# Side-chain replacements in a minibinder against a Rhodanobacter antitoxin domain protein

Target sequence: MNFGEVAREIARINSQRDQIVLDAFSTLECRHATLAQTLLDNVGNRQRAAYWMCTHQKAFEGRTAYDVLADGDEDQVWERIPGSPEGEPMNRFERPRMAY

Starting binder, 94 residues: SFAAVIARLERFLAFVESGGVDKDPRTLRRLIAITEKRLRDNARYLADAIAEYERLRAAGASREAIEEERRVVEGNREYRRLLELQLARLRALQ

Predicted structure:
């Protein structure tokens, strides 16, 4: 496999992963609408919110948020929702001078 | 952008007003606590934005830099207004 073929295969796998992550989030929107909408509001980006649910986190002892829900520990997920809206304000970071 | 952030809050308010929010008392307490924390954080961010605006003016920064920080102040004030409305709506569901 040449490097171009490697790059294309990685891109294909990443696209599949994105789709699975987004499909899982669609399931959350159906089964836990309030949690899903709260996460969307706090994170501001659906793909980012969907990936947050799938990321293994130290706060969850290495579990994902989906593992925590499956274990019946929903309150732990609520406690760890990113709480800062300032992480998403696009106006503050749209201009190139923000690092001065 | 603050426009995008404002649109998100407006969509969440629409979700609350549609009756889609789980009215379980535990869930409402969690949402209220999150909203109250966001208001406290916003108060800090607003104070920081105002201080930066005044610093830029005192330092003779460019008009563009000063105006950008003024927009940050204004954006945070509108954000606060919407969070206050969200809090009122959630408390009404209790």
């Amino acid at each position: 496999m040449n490097f171009g073929e490697v790059a294309r295969e990685i891109a294909r796998i990443n696209s599949q992963r994105d789709q699975i992550v987004l499909d899982a989030f669609s399931t959350l929107e159906c089964r836990h609408a309030t949690l899903a909408q709260t996460l969307l509001d706090n994170v501001g980006n659906r793909q980012r919110a969907a990936y947050w649910m799938c990321t293994h986190q130290k706060a969850f002892e290495g579990r994902t948020a989906y593992d925590v829900l499956a274990d019946g520990d929903e309150d732990q997920v609520w406690e760890r929702i990113p709480g800062s809206p300032e992480g998403e304000p696009m106006n503050r970071f749209e201009r190139p001078r923000m690092a001065y | 952008s603050f426009a995008a952030v404002i649109a998100r809050l407006e969509r969440f308010l629409a979700f609350v007003e549609s009756g889609g929010v789980d009215k379980d008392p535990r869930t409402l307490r969690r949402l209220i606590a999150i909203t109250e924390k966001r208001l406290r954080d916003n108060a800090r961010y607003l104070a920081d934005a105002i201080a930066e605006y005044e610093r830029l003016r005192a330092a003779g920064a460019s008009r563009e830099a000063i105006e950008e920080e003024r927009r940050v102040v204004e954006g945070n004030r509108e954000y606060r207004r919407l969070l206050e409305l969200q809090l009122a709506r959630l408390r009404a569901l209790q």

The target is an antitoxin Xre/MbcA/ParS-like toxin-binding domain-containing protein from Rhodanobacter, possibly a single domain of it. The binder's first two helices lie against a helical site that includes target Thr34, Gln37, Thr38, Asp41, Asp75 and Trp78, while its third helix reaches the target's C-terminal tail.

Nothing here has been measured: all structures and effects on binding are computed. Each trial makes one or more replacements in the reference, meaning the best design up to that point.

## Trial 1: R71E

Placed in the reference, R71E seems inconsequential for predicted binding. Binder position 71, on helix 3, makes no lasting target contact as either arginine or glutamate, which probably explains why the charge reversal is tolerated. The starting design remains the reference.

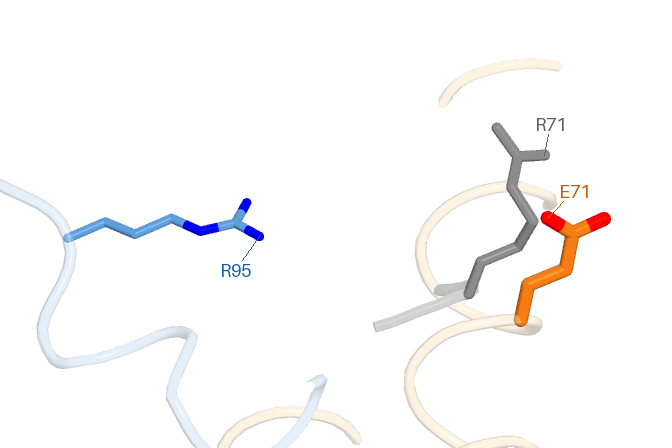
R71E and target Arg95, with the old side chain in gray, the new one in orange and the target residue in blue. In every panel, a dashed line is a polar contact in that particular model; the text counts only contacts that most of the models share.

## Trial 2: R26V

On this prediction, R26V would leave binding about the same. Binder helix 2 gives up the salt bridge from Arg26 to target Asp75, while binder Val21 settles against target Thr34. Either the bridge is worth little or the new packing offsets it. Valine is not kept.

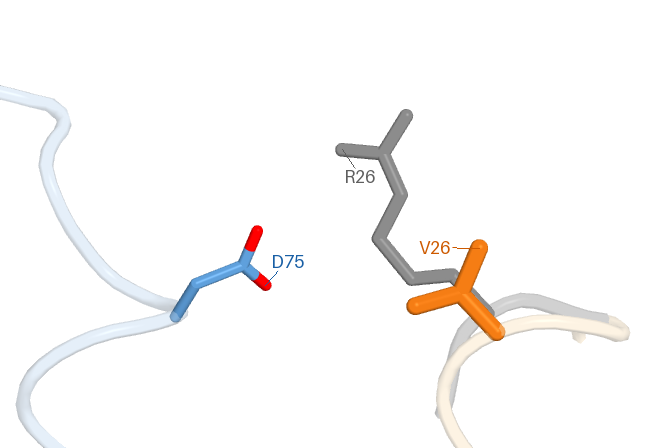
R26V with target Asp75.

## Trial 3: A3P/E68Y

With the reference as the baseline, A3P/E68Y keeps predicted affinity roughly level. Binder position 3 stays off the target. On helix 3, Tyr68 reaches the tail as Glu68 does not, hydrogen bonding to the backbone of target Asn91, Glu94 and Arg95. Binder Val72 also meets target Asn91, while binder Val5 leaves target Pro89. These tail contacts bring no net benefit, and neither replacement is kept.

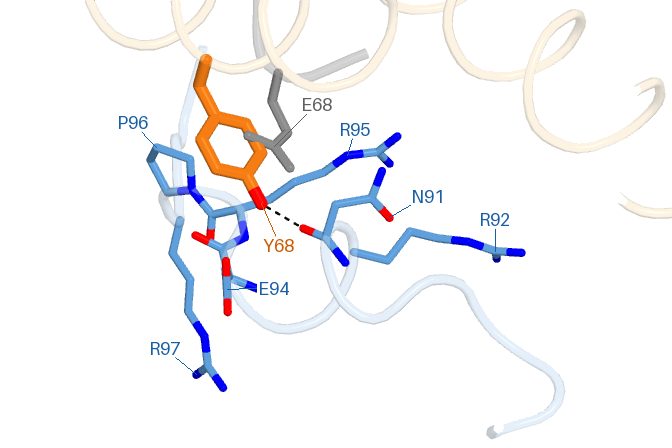
E68Y with target Asn91, Glu94, Arg95 and Pro96.

## Trial 4: I34F

Following I34F, predicted binding is greatly enhanced. Ile34, on binder helix 2, touches only target Trp78. Phe34 keeps that contact and extends to target Thr38, Asn42 and the loop residues Ile81, Gly83, Ser84 and Pro85. The larger ring appears to fill a recess that isoleucine leaves partly empty.

The binder also shifts, bringing its Lys37 against target Ser84 and Pro85 and letting its Arg38 hydrogen bond to target Asn42. I34F is carried forward.

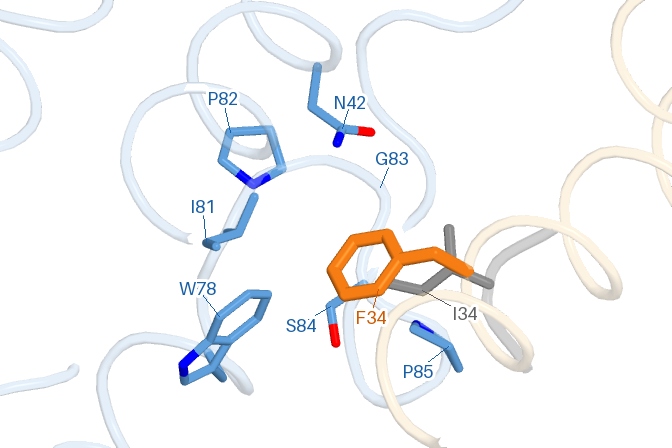
I34F with target Asn42, Trp78 and Ile81 through Pro85, the old binder overlaid on the new pose.

## Trial 5: V5E/R30Y

V5E/R30Y appears to matter little to modelled binding. Binder Val5 only grazes target Met98, and Glu5 has no lasting contact. On helix 2, Tyr30 trades arginine's salt bridge with target Asp75 for a hydrogen bond and still lies against target Trp78, so it plausibly does much the same job. The reference is unchanged.

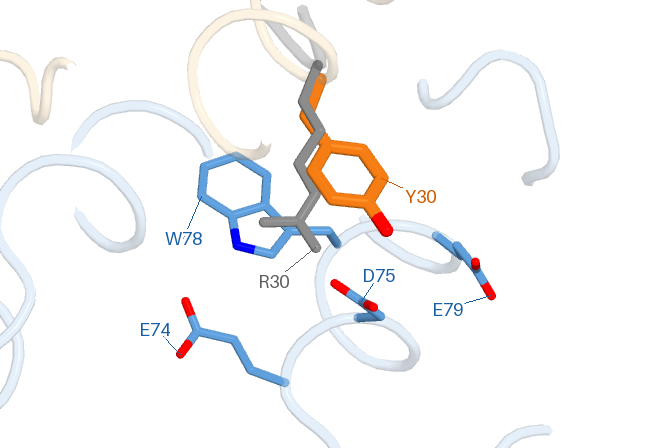
R30Y with target Glu74, Asp75, Trp78 and Glu79.

## Trial 6: R8T

As predicted here, R8T would make binding little different. Arg8, on binder helix 1, hydrogen bonds to the backbone of target Asp41 and rests on Gly44, whereas the shorter threonine simply touches Asp41. The bond from binder Arg38 to target Asn42 also goes, suggesting that neither hydrogen bond is essential in this design. Arg8 stays.

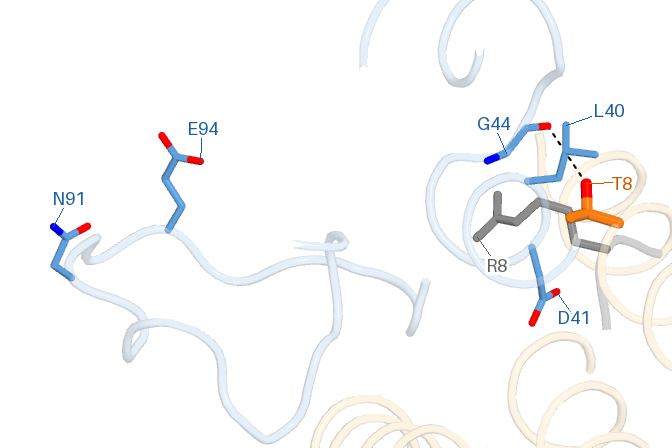
R8T with target Leu40, Asp41 and Gly44.

## Trial 7: R26K

Relative to the reference, R26K raises predicted affinity. Lysine preserves the salt bridge to target Asp75, and binder Val21 takes over from binder Thr27 against target Thr34. The neutral R26V also gains that Val21 contact, so the contacts do not clearly explain the improvement. R26K is carried forward.

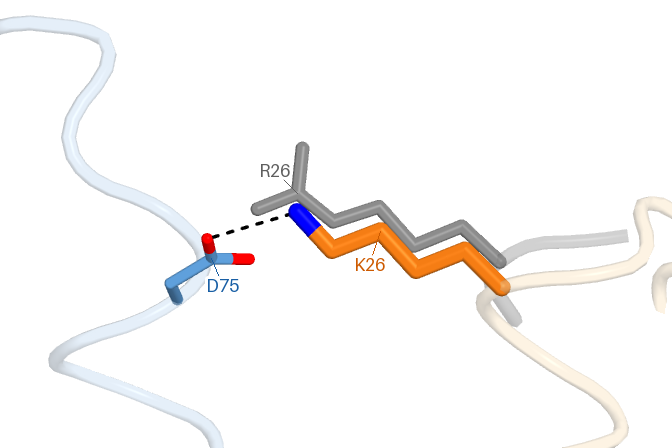
R26K with target Asp75.

## Trial 8: L31F

After L31F, predicted binding is sharply reduced. Leu31, on binder helix 2, sits among target Thr34, Thr38 and Trp78. With phenylalanine, the binder cannot be placed reliably, so there are no new contacts to interpret. The rigid ring may not fit the space that leucine occupies. Leu31 stays.

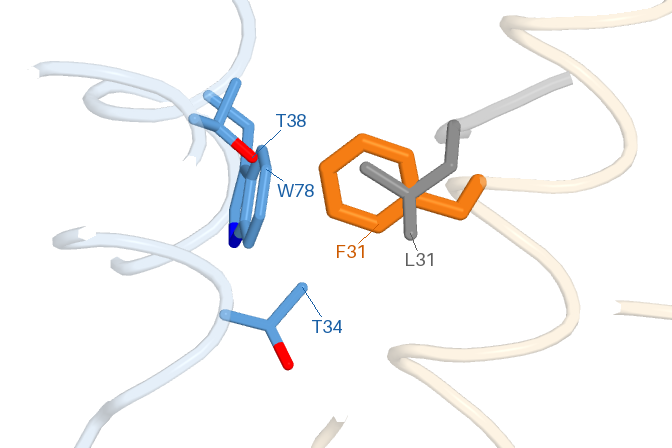
L31F with target Thr34, Thr38 and Trp78.

## Trial 9: F2Y

In the reference, F2Y seems neutral for computed binding. Phe2, at the start of binder helix 1, leans on target Met98, while tyrosine makes no persistent contact. That tail contact probably contributes little. F2Y is not kept.

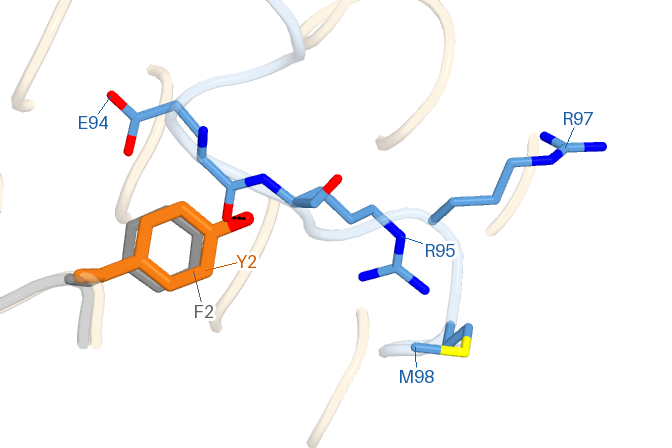
F2Y with target Glu94, Arg95, Arg97 and Met98.

## Trial 10: Y79L

On this prediction, Y79L would leave binding much as it is. Tyr79, on binder helix 3, lies against target Met98 and Ala99, whereas leucine only brushes Met98. New contacts from binder Arg8 to target Tyr100 and from binder Asp41 to target Ala99 may compensate. The reference stands.

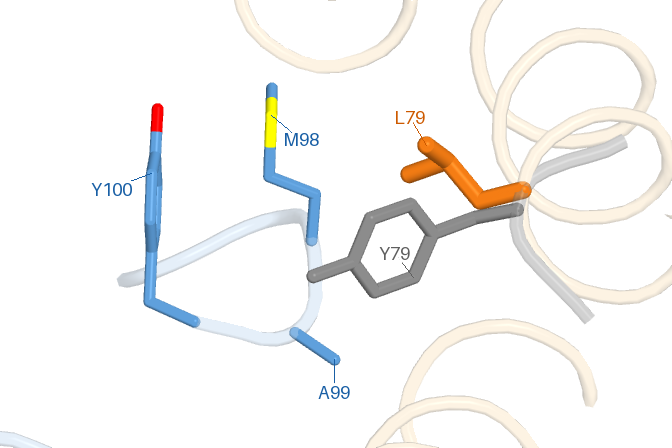
Y79L with target Met98, Ala99 and Tyr100.

## Trial 11: D22Q/L31Y

Against the reference, D22Q/L31Y greatly lowers predicted affinity. Beforehand, Asp22 in the binder's first loop hydrogen bonds to target Thr34, which binder Leu31 also touches. The variant has no dependable bound arrangement. L31F makes the ring at position 31 a likely cause, but D22Q may contribute. Both are dropped.

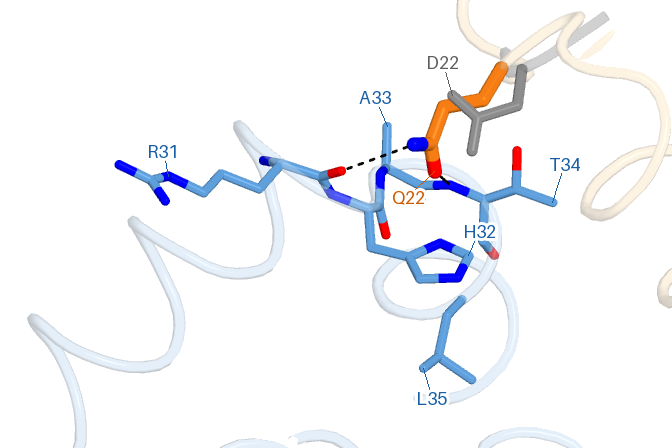
D22Q with target Arg31 through Leu35.

## Trial 12: L9S

Following L9S, modelled binding is enhanced. Position 9, on binder helix 1, only skims target Asp41 with either side chain, and binder Arg38 loses a hydrogen bond to that residue's backbone. The contacts do not account for the gain. L9S is carried forward.

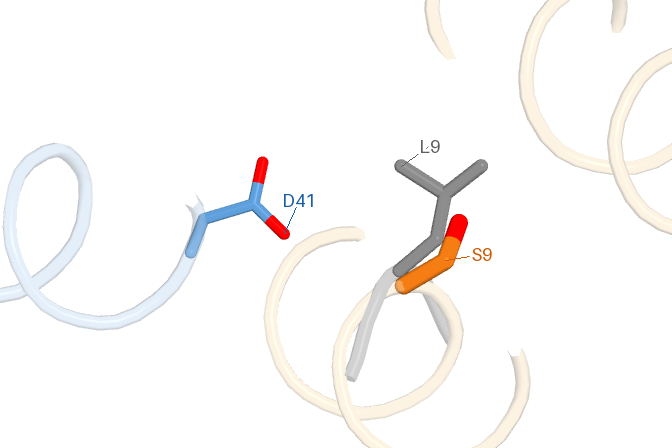
L9S with target Asp41.

## Trial 13: G20H/L31S

G20H/L31S seems strongly unfavorable to predicted binding. Binder loop position 20 remains at the fringe of the interface. Binder Ser31 loses leucine's contact with target Trp78 and scarcely reaches Thr34 and Thr38. A small polar side chain probably leaves this patch underfilled, although the pair does not isolate that effect. Neither is kept.

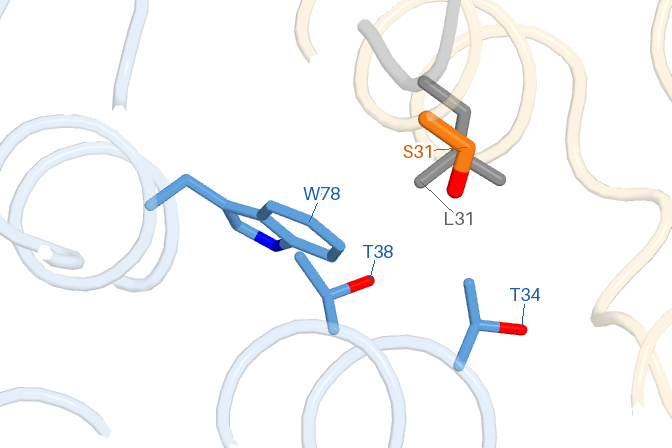
L31S with target Thr34, Thr38 and Trp78.

## Trial 14: F12T/K37L

By this prediction, F12T/K37L would make binding much weaker. On binder helix 1, Phe12 covers target Gln37 and Asp41, while threonine offers only a hydrogen bond to Asp41. On helix 2, Leu37 keeps lysine's contact with target Pro85 and adds target Arg92, which now lies near the like charge of binder Arg40. Lost aromatic packing and repulsion could both contribute. The pair is dropped.

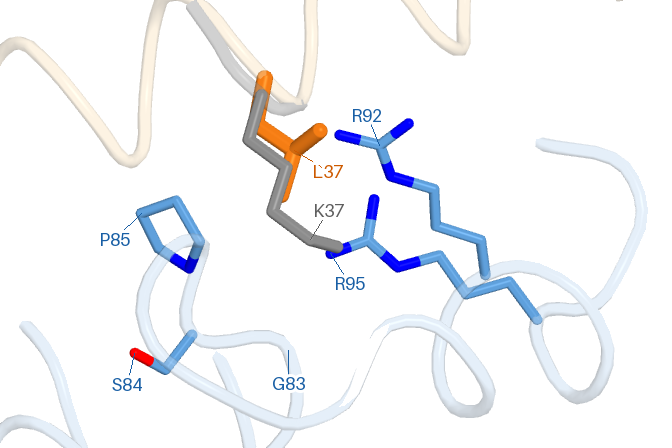
K37L with target Gly83, Ser84, Pro85 and Arg92.

## Trial 15: R38K/E69Q

With the reference as the baseline, R38K/E69Q raises computed affinity. Lys38, on binder helix 2, retains arginine's hydrogen bond to target Asn42 and engages target Asp41 through both a salt bridge and a backbone hydrogen bond. On helix 3, Gln69 gives up glutamate's salt bridge to target Arg97, and binder Phe2 and Val5 leave target Met98. Lysine's fit is a plausible source of the gain, but neither replacement is tried alone. Both are carried forward.

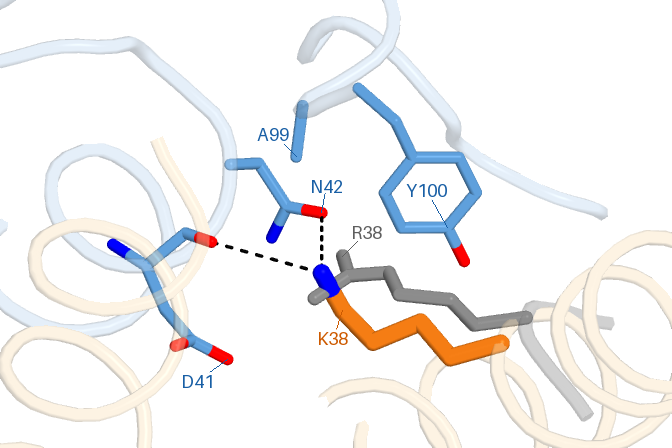
R38K with target Asp41, Asn42, Ala99 and Tyr100.

## Trial 16: K38L

After K38L, predicted binding is greatly reduced. Leucine cannot reproduce lysine's polar bonds to target Asp41 and Asn42 and instead touches target Gly83. The binder shifts, and its Lys26 loses the salt bridge to target Asp75. This suggests that position 38 needs a positively charged hydrogen-bond donor. Lys38 stays.

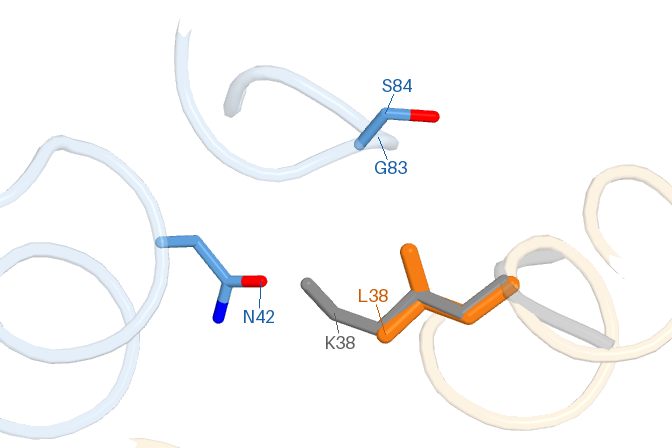
K38L with target Asn42, Gly83 and Ser84, the old binder overlaid on the new pose.

## Trial 17: V21N

Placed in the reference, V21N appears highly unfavorable to modelled binding. Val21, in the binder's first loop, rests on target Thr34, and asparagine does not. The binder moves, breaking the hydrogen bond from its Asp22 backbone to target Thr34 and the bridge from its Lys26 to target Asp75. Earlier references manage without the Val21 contact, so valine may matter more for holding the loop in shape. Val21 stays.

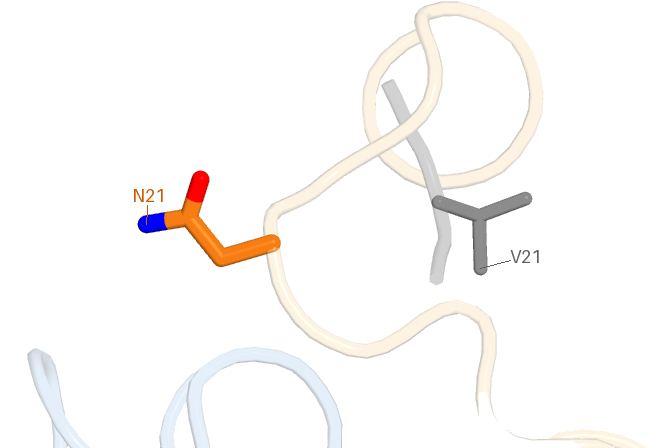
V21N, the old binder overlaid on the new pose, with no target residue near enough to draw.

## Trial 18: L31H

On this prediction, L31H would make binding far weaker. Histidine keeps leucine's contact with target Thr34 but loses Thr38 and Trp78. The binder shifts, and its Asp22 and Lys38 lose hydrogen bonds to the target. A polar ring seems a poor match for a patch suited to an aliphatic side chain. L31H is dropped.

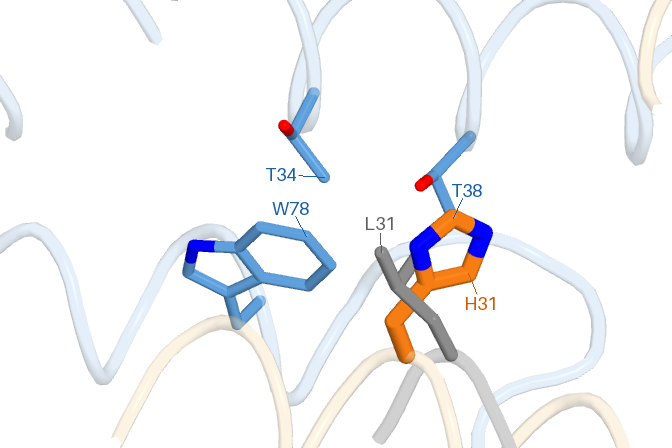
L31H with target Thr34, Thr38 and Trp78.

## The resulting design

The best design overall is L9S/R26K/I34F/R38K/E69Q. It is predicted to bind far better than the start, and its interface is modelled with confidence.

Final sequence: SFAAVIARSERFLAFVESGGVDKDPKTLRRLIAFTEKKLRDNARYLADAIAEYERLRAAGASREAIEEQRRVVEGNREYRRLLELQLARLRALQ

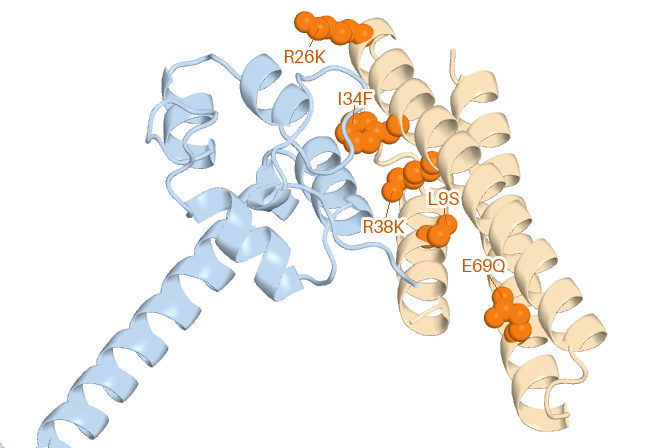
The whole final complex, with the target in pale blue, the binder in pale orange and the side chains that differ from the start as orange spheres.

## What this target wants from a binder

The predictions favor an interface centred on binder helix 2. Phenylalanine at position 34 gives the largest gain, reaching between target Thr38, Trp78 and the loop from Ile81 to Pro85. Position 31 favors leucine: phenylalanine and histidine fare much worse alone, as do tyrosine and serine in paired replacements. Position 38 favors a positive donor facing target Asp41 and Asn42, with lysine, alongside E69Q, doing best and leucine doing poorly.

Around that centre, the predictions favor valine over asparagine at binder position 21, lysine at 26 and, for unclear reasons, serine at 9. Binder Phe12, Gly20, Asp22 and Lys37 are prudent to retain, although each is replaced only as part of an unfavorable pair. Contacts with the target's tail come and go with little apparent effect. The changes to avoid are those that disturb the nonpolar packing on target Thr34, Thr38 and Trp78 or remove the positive charge at binder position 38.